The starting design is a 63-residue minibinder that lays its second helix, the flanking loops and its second strand against a mostly helical patch of YigI, a medium/long-chain acyl-CoA thioesterase from Legionella.

Target: MTVHEQVMKNMREMAALFSSSNISLEMPPQSNLTLGTTYVDIDFGKMLTARFKFDTRFINPIGTFHGGFLSAVFDDTYGPLSYMAASRPVVTIELSTTFIRPFTAKDEYIDVRAELVSKSKSLLVMRAEAKTKDGKLIATSTTHSIILSDEQLSATNNNLR

Starting binder: SLEDYFQIYLDGEEVSVEEFRKRHPDSNLEAIAGYFSNMKEDSADVEIEEDGKRYVLRLKKVQ

The predicted pose of the binder on its target:
Amino acid sequence: MTVHEQVMKNMREMAALFSSSNISLEMPPQSNLTLGTTYVDIDFGKMLTARFKFDTRFINPIGTFHGGFLSAVFDDTYGPLSYMAASRPVVTIELSTTFIRPFTAKDEYIDVRAELVSKSKSLLVMRAEAKTKDGKLIATSTTHSIILSDEQLSATNNNLR
Amino acid sequence: SLEDYFQIYLDGEEVSVEEFRKRHPDSNLEAIAGYFSNMKEDSADVEIEEDGKRYVLRLKKVQ
Repeated sequence: MTVHEQVMKNMREMAALFSSSNISLEMPPQSNLTLGTTYVDIDFGKMLTARFKFDTRFINPIGTFHGGFLSAVFDDTYGPLSYMAASRPVVTIELSTTFIRPFTAKDEYIDVRAELVSKSKSLLVMRAEAKTKDGKLIATSTTHSIILSDEQLSATNNNLR
Repeated sequence: SLEDYFQIYLDGEEVSVEEFRKRHPDSNLEAIAGYFSNMKEDSADVEIEEDGKRYVLRLKKVQ
């Protein structure tokens, strides 16, 4: 079983478990399908690497990968890592991205390596780097997420209905 | 061990942690138990899949 299949199986099992508490979590999320997210390396709860192919649907007028979509690939990598690290769903409250070098078609794909920096009762801090197969640094990112209580998770899920 | 904290059932039949791992090596039972232990419920059902077949895993907290 590939790393991607392992991650997705774990996320589906988590979603099924929380559905018994009337909490609906779509797995895979539509962002995974849109971005073409493929998980390629894992250290459960500590590190997750996702791969993203260069995709012409997401280019800016110059022909490089749009910065907003680069931020989205970081968030898609942070998601499963945060759920694994917290052992429950979380909500992102801050996502920062620094663009270092352009991601272009010749690069073919980037690997985004995210890692847990800090976990408290209610807060996760994670960081990540996006690199090409050649080791070219494309972007760096940091993020803060809150770990929802049962009441907060139920309230958030109900507001989306 | 996980059996000190949880009873586990597969399609209604109680199974040991060892038997579950043998039958479902691709399901991370520690991760599932971790998710469940952070919930307020004393029992939960999880649909799991192996080779295209579906099973119901039940976890129940030991009193």

In the middle of the interface, binder Tyr35, Phe36 and Met39 gather around target Leu17, with target Met14 and Phe18 extending the greasy surface. Toward the edges, binder Ser27 hydrogen-bonds to target Glu13, and binder Glu41 to target Ser21. All structures and outcomes here are computed predictions, untested by experiment. Each candidate makes replacements in the incumbent, the best binder so far.

The first candidate changes Tyr35 to His. The tyrosine hydrogen-bonds to target Asn10 and rests against Met14, Leu17 and Ser87. This ranks lower, so the starting design stays. No reliable binding arrangement emerges, perhaps because the smaller, more polar ring supplies too little hydrophobic surface to seat the helix.

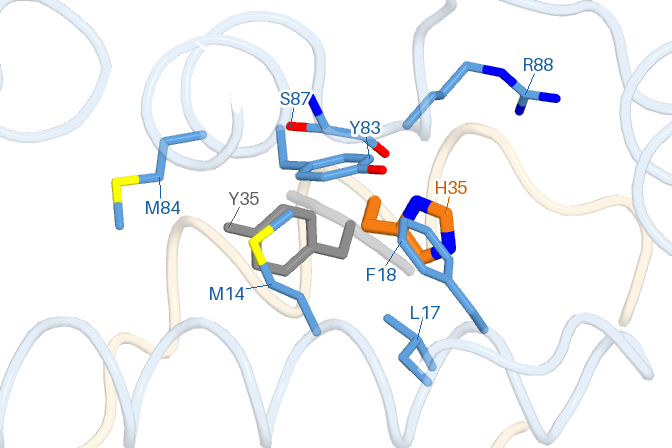
Tyr35 to His, with the old side chain gray, the new one orange, and target residues including Met14, Leu17 and Ser87 blue. Each close-up shows one of several predicted models, with close polar atoms joined by dashes; the discussion ignores those that don't recur across predictions.

Next, Ala31 to Phe is paired with Tyr35 to His. The alanine touches only target Phe44, while the tyrosine lies across target Asn10, Met14, Leu17 and Ser87. The pair ranks far higher and becomes the incumbent. Phe31 reaches target Asn10, Met11, Met14, Phe44, Tyr83 and Met84. His35 sits against target Met14 and Phe18 and hydrogen-bonds to the backbone of Tyr83, Ser87 and Arg88. Since His35 alone ranks lower, Phe31 makes the difference here, probably by filling a hydrophobic pocket and holding the histidine where it can find partners.

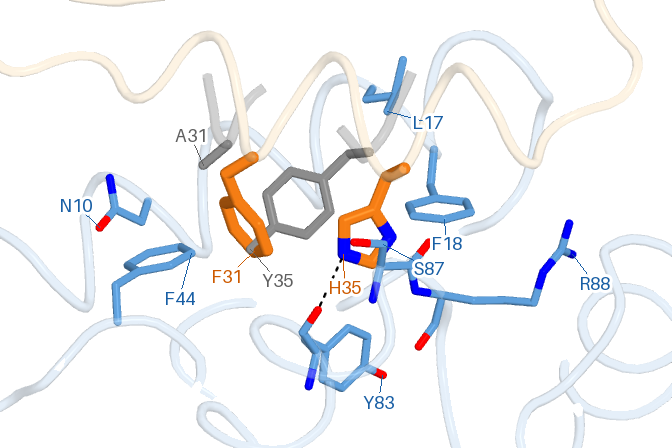
Ala31 to Phe and Tyr35 to His, with target Asn10, Phe44, Tyr83 and Ser87.

Phe31 to Ile comes with Met39 to Ser, altering the ring in that pocket and a methionine touching target Leu17, Phe18 and Asp150. The candidate ranks far lower and cannot be placed with confidence. Both replacements remove hydrophobic bulk, so either could be responsible.

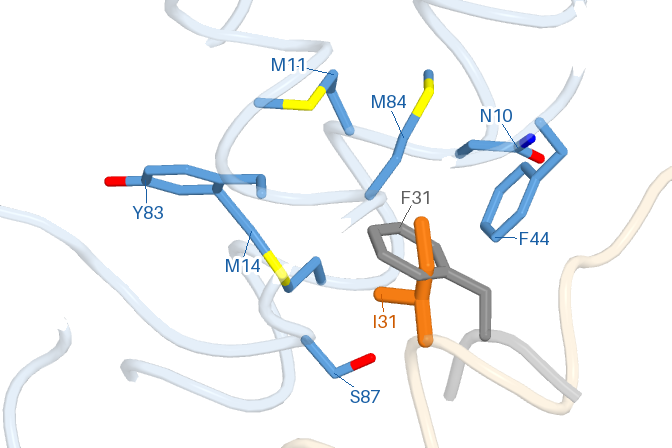
Phe31 to Ile among target Met11, Met14, Phe44 and Tyr83.

Another candidate combines Asn28 to Ser with Glu41 to His. Asn28 touches target Phe44 and bonds through its backbone to Glu13, while binder Glu41 bonds to target Ser21 near Asp150. The result ranks far lower. Its placement is too uncertain for contacts to explain the drop.

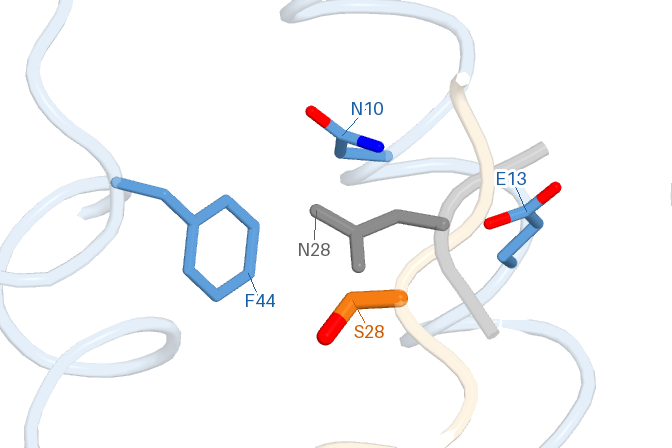
Asn28 to Ser beside target Asn10, Glu13 and Phe44.

Glu41 to His is then tried alone, replacing the acid that sits by target Ser21 and Asp150. It ranks higher and is carried forward. His41 keeps the hydrogen bond to target Ser21, and the likely gain is relief of repulsion from Asp150. This also points to Asn28 to Ser as the previous candidate's problem, at least alongside His41.

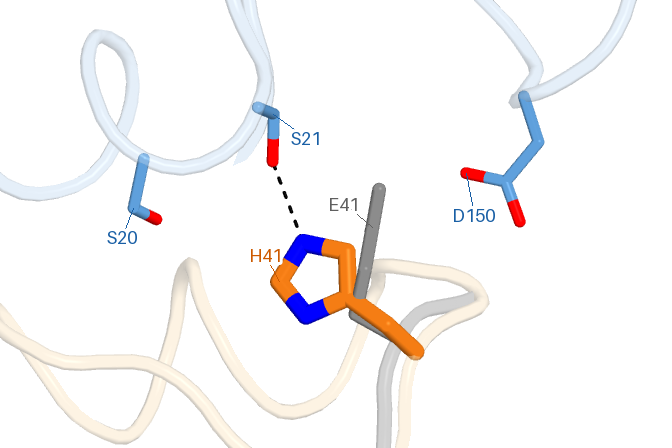
Glu41 to His near target Ser20, Ser21 and Asp150.

Ser27 to Thr is joined by Leu57 to Tyr. The serine bonds to target Glu13, and the leucine, on the binder's third strand, has no lasting target contact. The candidate ranks about level, leaving the incumbent in place. Thr27 keeps the bond and adds one to target Lys9, while Tyr57 stays off the interface. Contacts elsewhere come and go, and may simply cancel out.

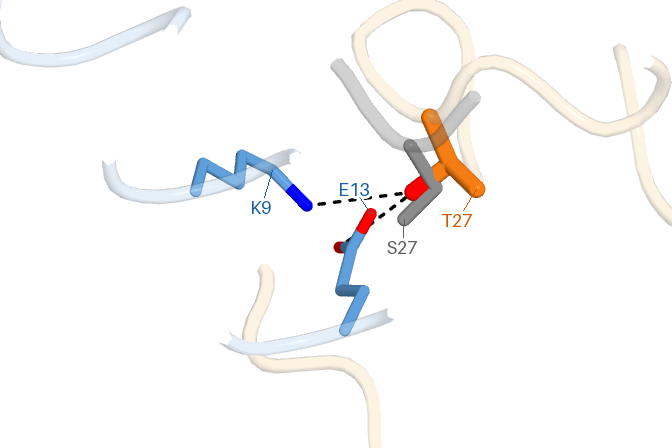
Ser27 to Thr with target Lys9 and Glu13.

Within the helix, Gly34 to Ala accompanies His35 to Val. The glycine grazes target Ser87, and the histidine bonds to the target backbone at Tyr83, Ser87 and Arg88. Together they rank lower. Ala34 adds no real contact. Val35 still meets target Met14 and Phe18, plus Leu17, but its side chain cannot hydrogen-bond, and binder Asn38 also loses its bond to target Ser87. Losing this polar network is the likeliest cost.

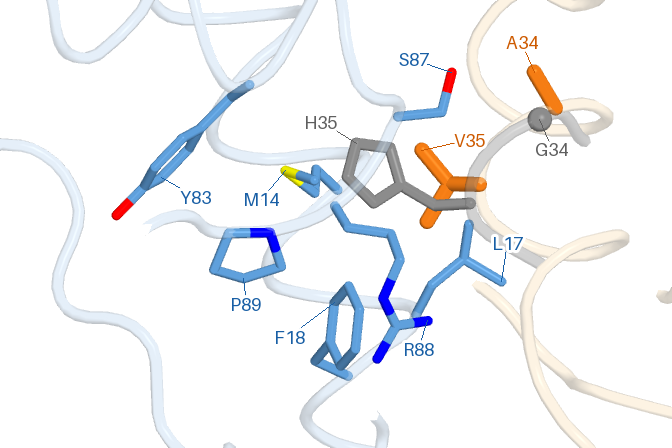
Gly34 to Ala and His35 to Val, facing target Met14, Phe18, Ser87 and Arg88.

The next pair is Asp26 to Pro and Phe31 to Thr. Asp26 touches target Met1 and Lys9, with a backbone bond to Gln6, and binder Phe31 occupies the pocket by target Phe44. The ranking is far lower, with no dependable bound arrangement. Threonine is probably too small and polar for the pocket, though proline could also distort the loop.

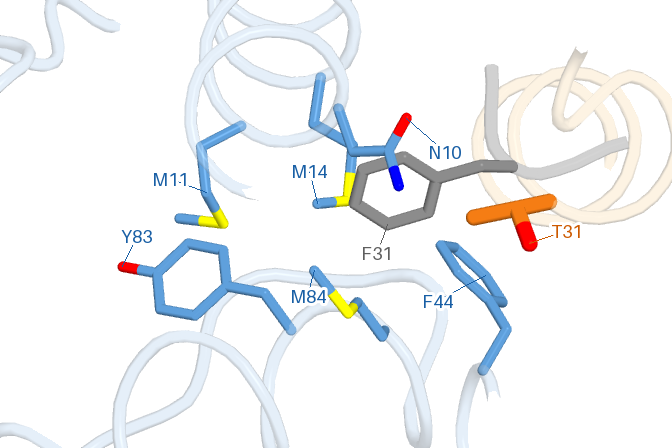
Phe31 to Thr among target Met14, Phe44, Tyr83 and Met84.

Ser27 to Leu and Met39 to Ser alter the loops at either end of the helix, where the serine bonds to target Glu13 and the methionine covers target Leu17 and Phe18. This candidate ranks far lower, and its position on the target is unresolved. A lost hydroxyl at one end and lost hydrophobic cover at the other are both plausible causes.

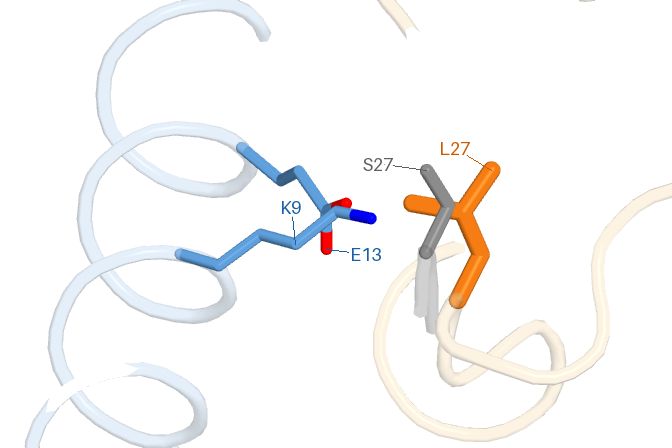
Ser27 to Leu beside target Lys9 and Glu13.

His35 to Val returns, now with Glu49 to Lys. The histidine bonds to the target backbone around Ser87, and the glutamate's own backbone bonds to target Lys9. These replacements rank far lower. Lys49 retains the backbone bond, but Val35 again offers only packing, and binder Asp26, Asn28 and Asn38 lose hydrogen bonds. Positive charge near target Lys9 may explain why the drop exceeds that of the earlier valine candidate.

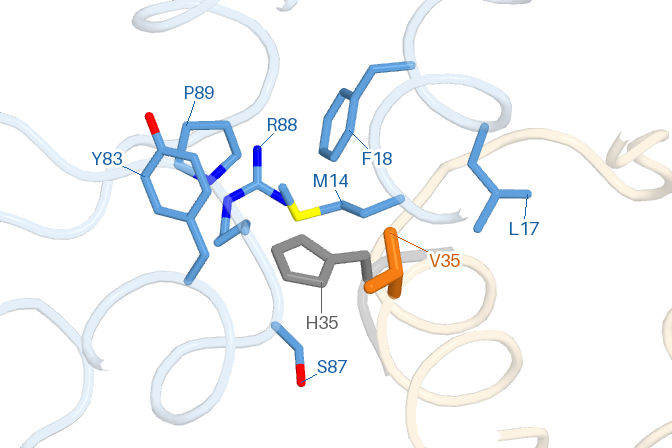
His35 to Val with target Met14, Leu17, Phe18 and Ser87.

His35 to Thr is tested with His41 to Gln. The first histidine lies among target Met14, Phe18, Tyr83, Ser87 and Arg88, and the second bonds to target Ser21. Against the incumbent, this ranks far lower. Gln41 bonds to both target Ser20 and Ser21, whereas Thr35 makes none of the histidine's backbone bonds and binder Asn38 loses its own. Suspicion therefore falls on position 35, where threonine's hydroxyl may lack the reach.

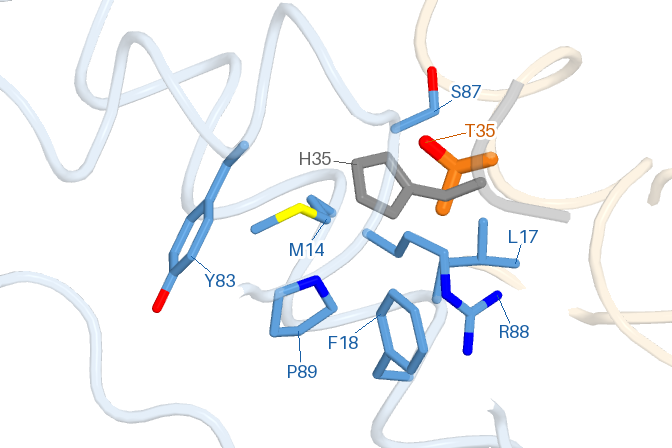
His35 to Thr near target Leu17, Phe18, Tyr83 and Ser87.

On the second strand, Val46 to Met changes a residue resting on target Ala16 and Leu17. The ranking is essentially unchanged, and valine stays. Methionine touches the same residues, suggesting that its extra length finds nothing more to fill.

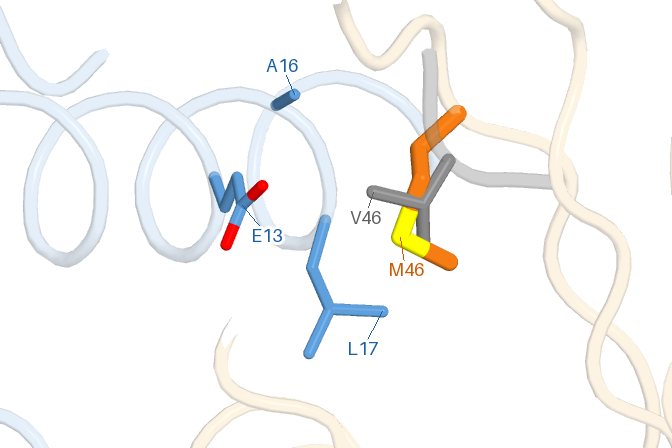
Val46 to Met against target Glu13, Ala16 and Leu17.

Phe31 to Ile is now combined with Gly34 to Gln. The ring contacts target Met11, Met14, Phe44 and their neighbours, while the glycine only brushes target Ser87. The candidate ranks far lower and settles into no convincing pose. Glutamine may contribute, but every candidate that shrinks Phe31 has fared this way, suggesting that the pocket needs the large ring.

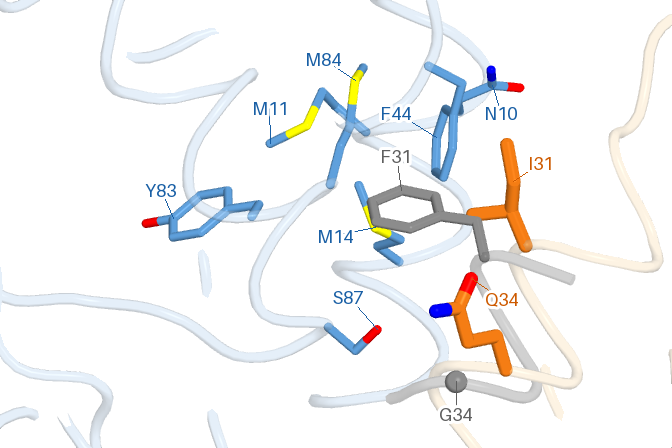
Phe31 to Ile and Gly34 to Gln, with target Met14, Phe44, Tyr83 and Ser87.

Met39 to Thr comes with Asp45 to Thr. The methionine lies on target Leu17 and Phe18, and the aspartate skims target Ala16 and Ser20. This pair ranks far lower. Thr45 gains a backbone bond to target Ser20, but Thr39 leaves the hydrophobic patch and only grazes target Arg88 and Asp150. A short, branched side chain probably cannot cover what methionine does.

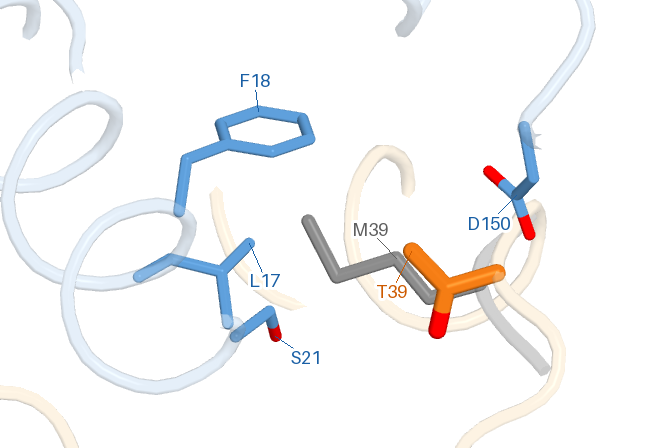
Met39 to Thr near target Leu17, Phe18, Ser21 and Asp150.

Asn38 to Asp is a single replacement. The asparagine's side chain bonds to the backbone of target Ser87, and its own backbone bonds to target Arg88. It ranks far lower, even though Asp38 forms a salt bridge with that arginine. Both earlier bonds disappear, as does the contact of binder Phe31 with target Met11. An amide can donate a hydrogen bond to a backbone carbonyl and a carboxylate cannot, which likely matters more than the charge pairing.

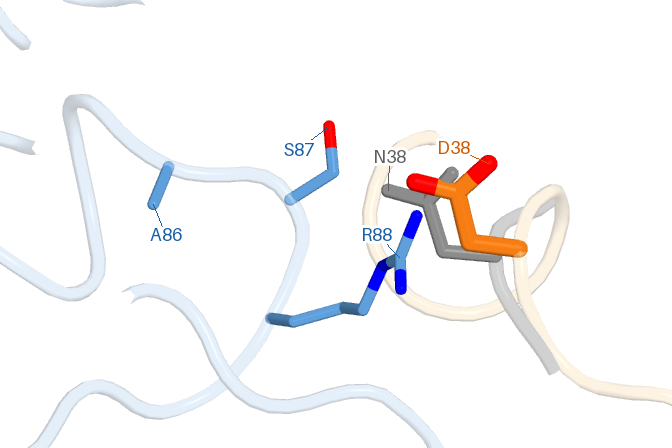
Asn38 to Asp beside target Ala86, Ser87 and Arg88.

Asp45 to Thr reappears with Glu49 to Ile. The aspartate lightly touches target Ala16 and Ser20, and the glutamate has a backbone bond to target Lys9. The candidate ranks higher and takes over as incumbent. The new side chains scarcely meet the target, but binder Asp26, Ser27 and Ile32 gain contacts with target Asn10, Lys9 and Leu17 respectively, while binder Asn28 and Ile48 lose theirs with target Glu13. The binder may sit a little differently, though the contacts give no clear explanation and neither replacement can be credited alone.

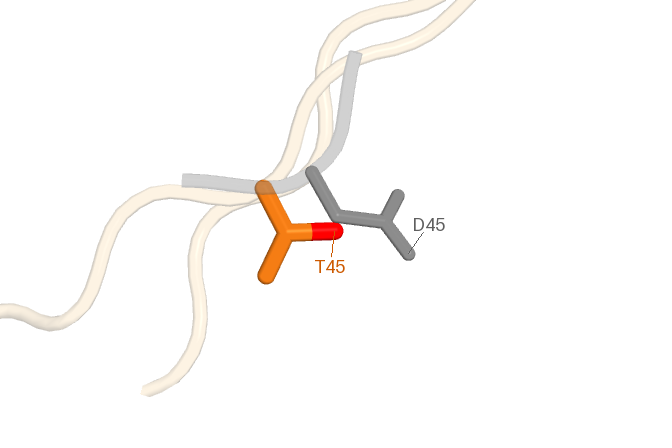
Asp45 to Thr, with no target residue near enough to be drawn.

That candidate is the best overall and ranks far higher than the start. It carries Ala31 to Phe, Tyr35 to His, Glu41 to His, Asp45 to Thr and Glu49 to Ile, and its interface is predicted with confidence.

Final binder: SLEDYFQIYLDGEEVSVEEFRKRHPDSNLEFIAGHFSNMKHDSATVEIIEDGKRYVLRLKKVQ

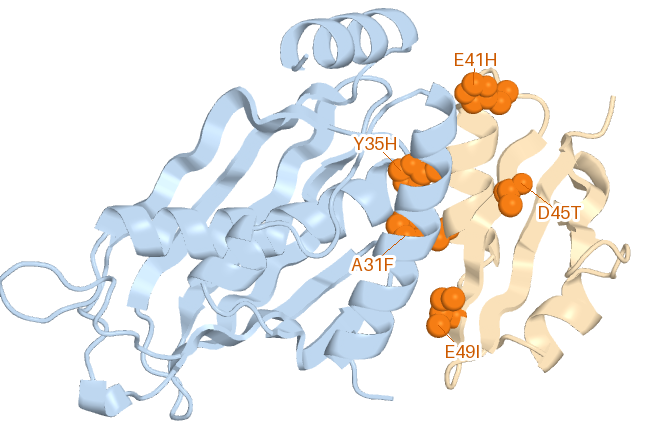
The final complex, with the target pale blue, the binder pale orange and side chains that differ from the start as orange spheres.

For this target, the predictions favor a hydrophobic anchor next to hydrogen bonds aimed at the target's backbone. Binder position 31 wants a large aromatic in the pocket lined by target Met11, Met14, Phe44, Tyr83 and Met84. With that in place, histidine at 35 and asparagine at 38 suit the target backbone around Ser87. A long hydrophobic side chain at 39 appears best for covering target Leu17 and Phe18, although it is only ever replaced alongside something else.

At the rim, the predictions favor a small hydroxyl side chain at binder position 27 for target Lys9 and Glu13, keeping asparagine at 28, and a hydrogen-bonding residue without negative charge at 41. Position 46 accepts valine or methionine, and threonine at 45 with isoleucine at 49 helps as a pair. They argue against shrinking 31 or 39, putting short branched residues at 35, and trading the amide at 38 for a salt bridge.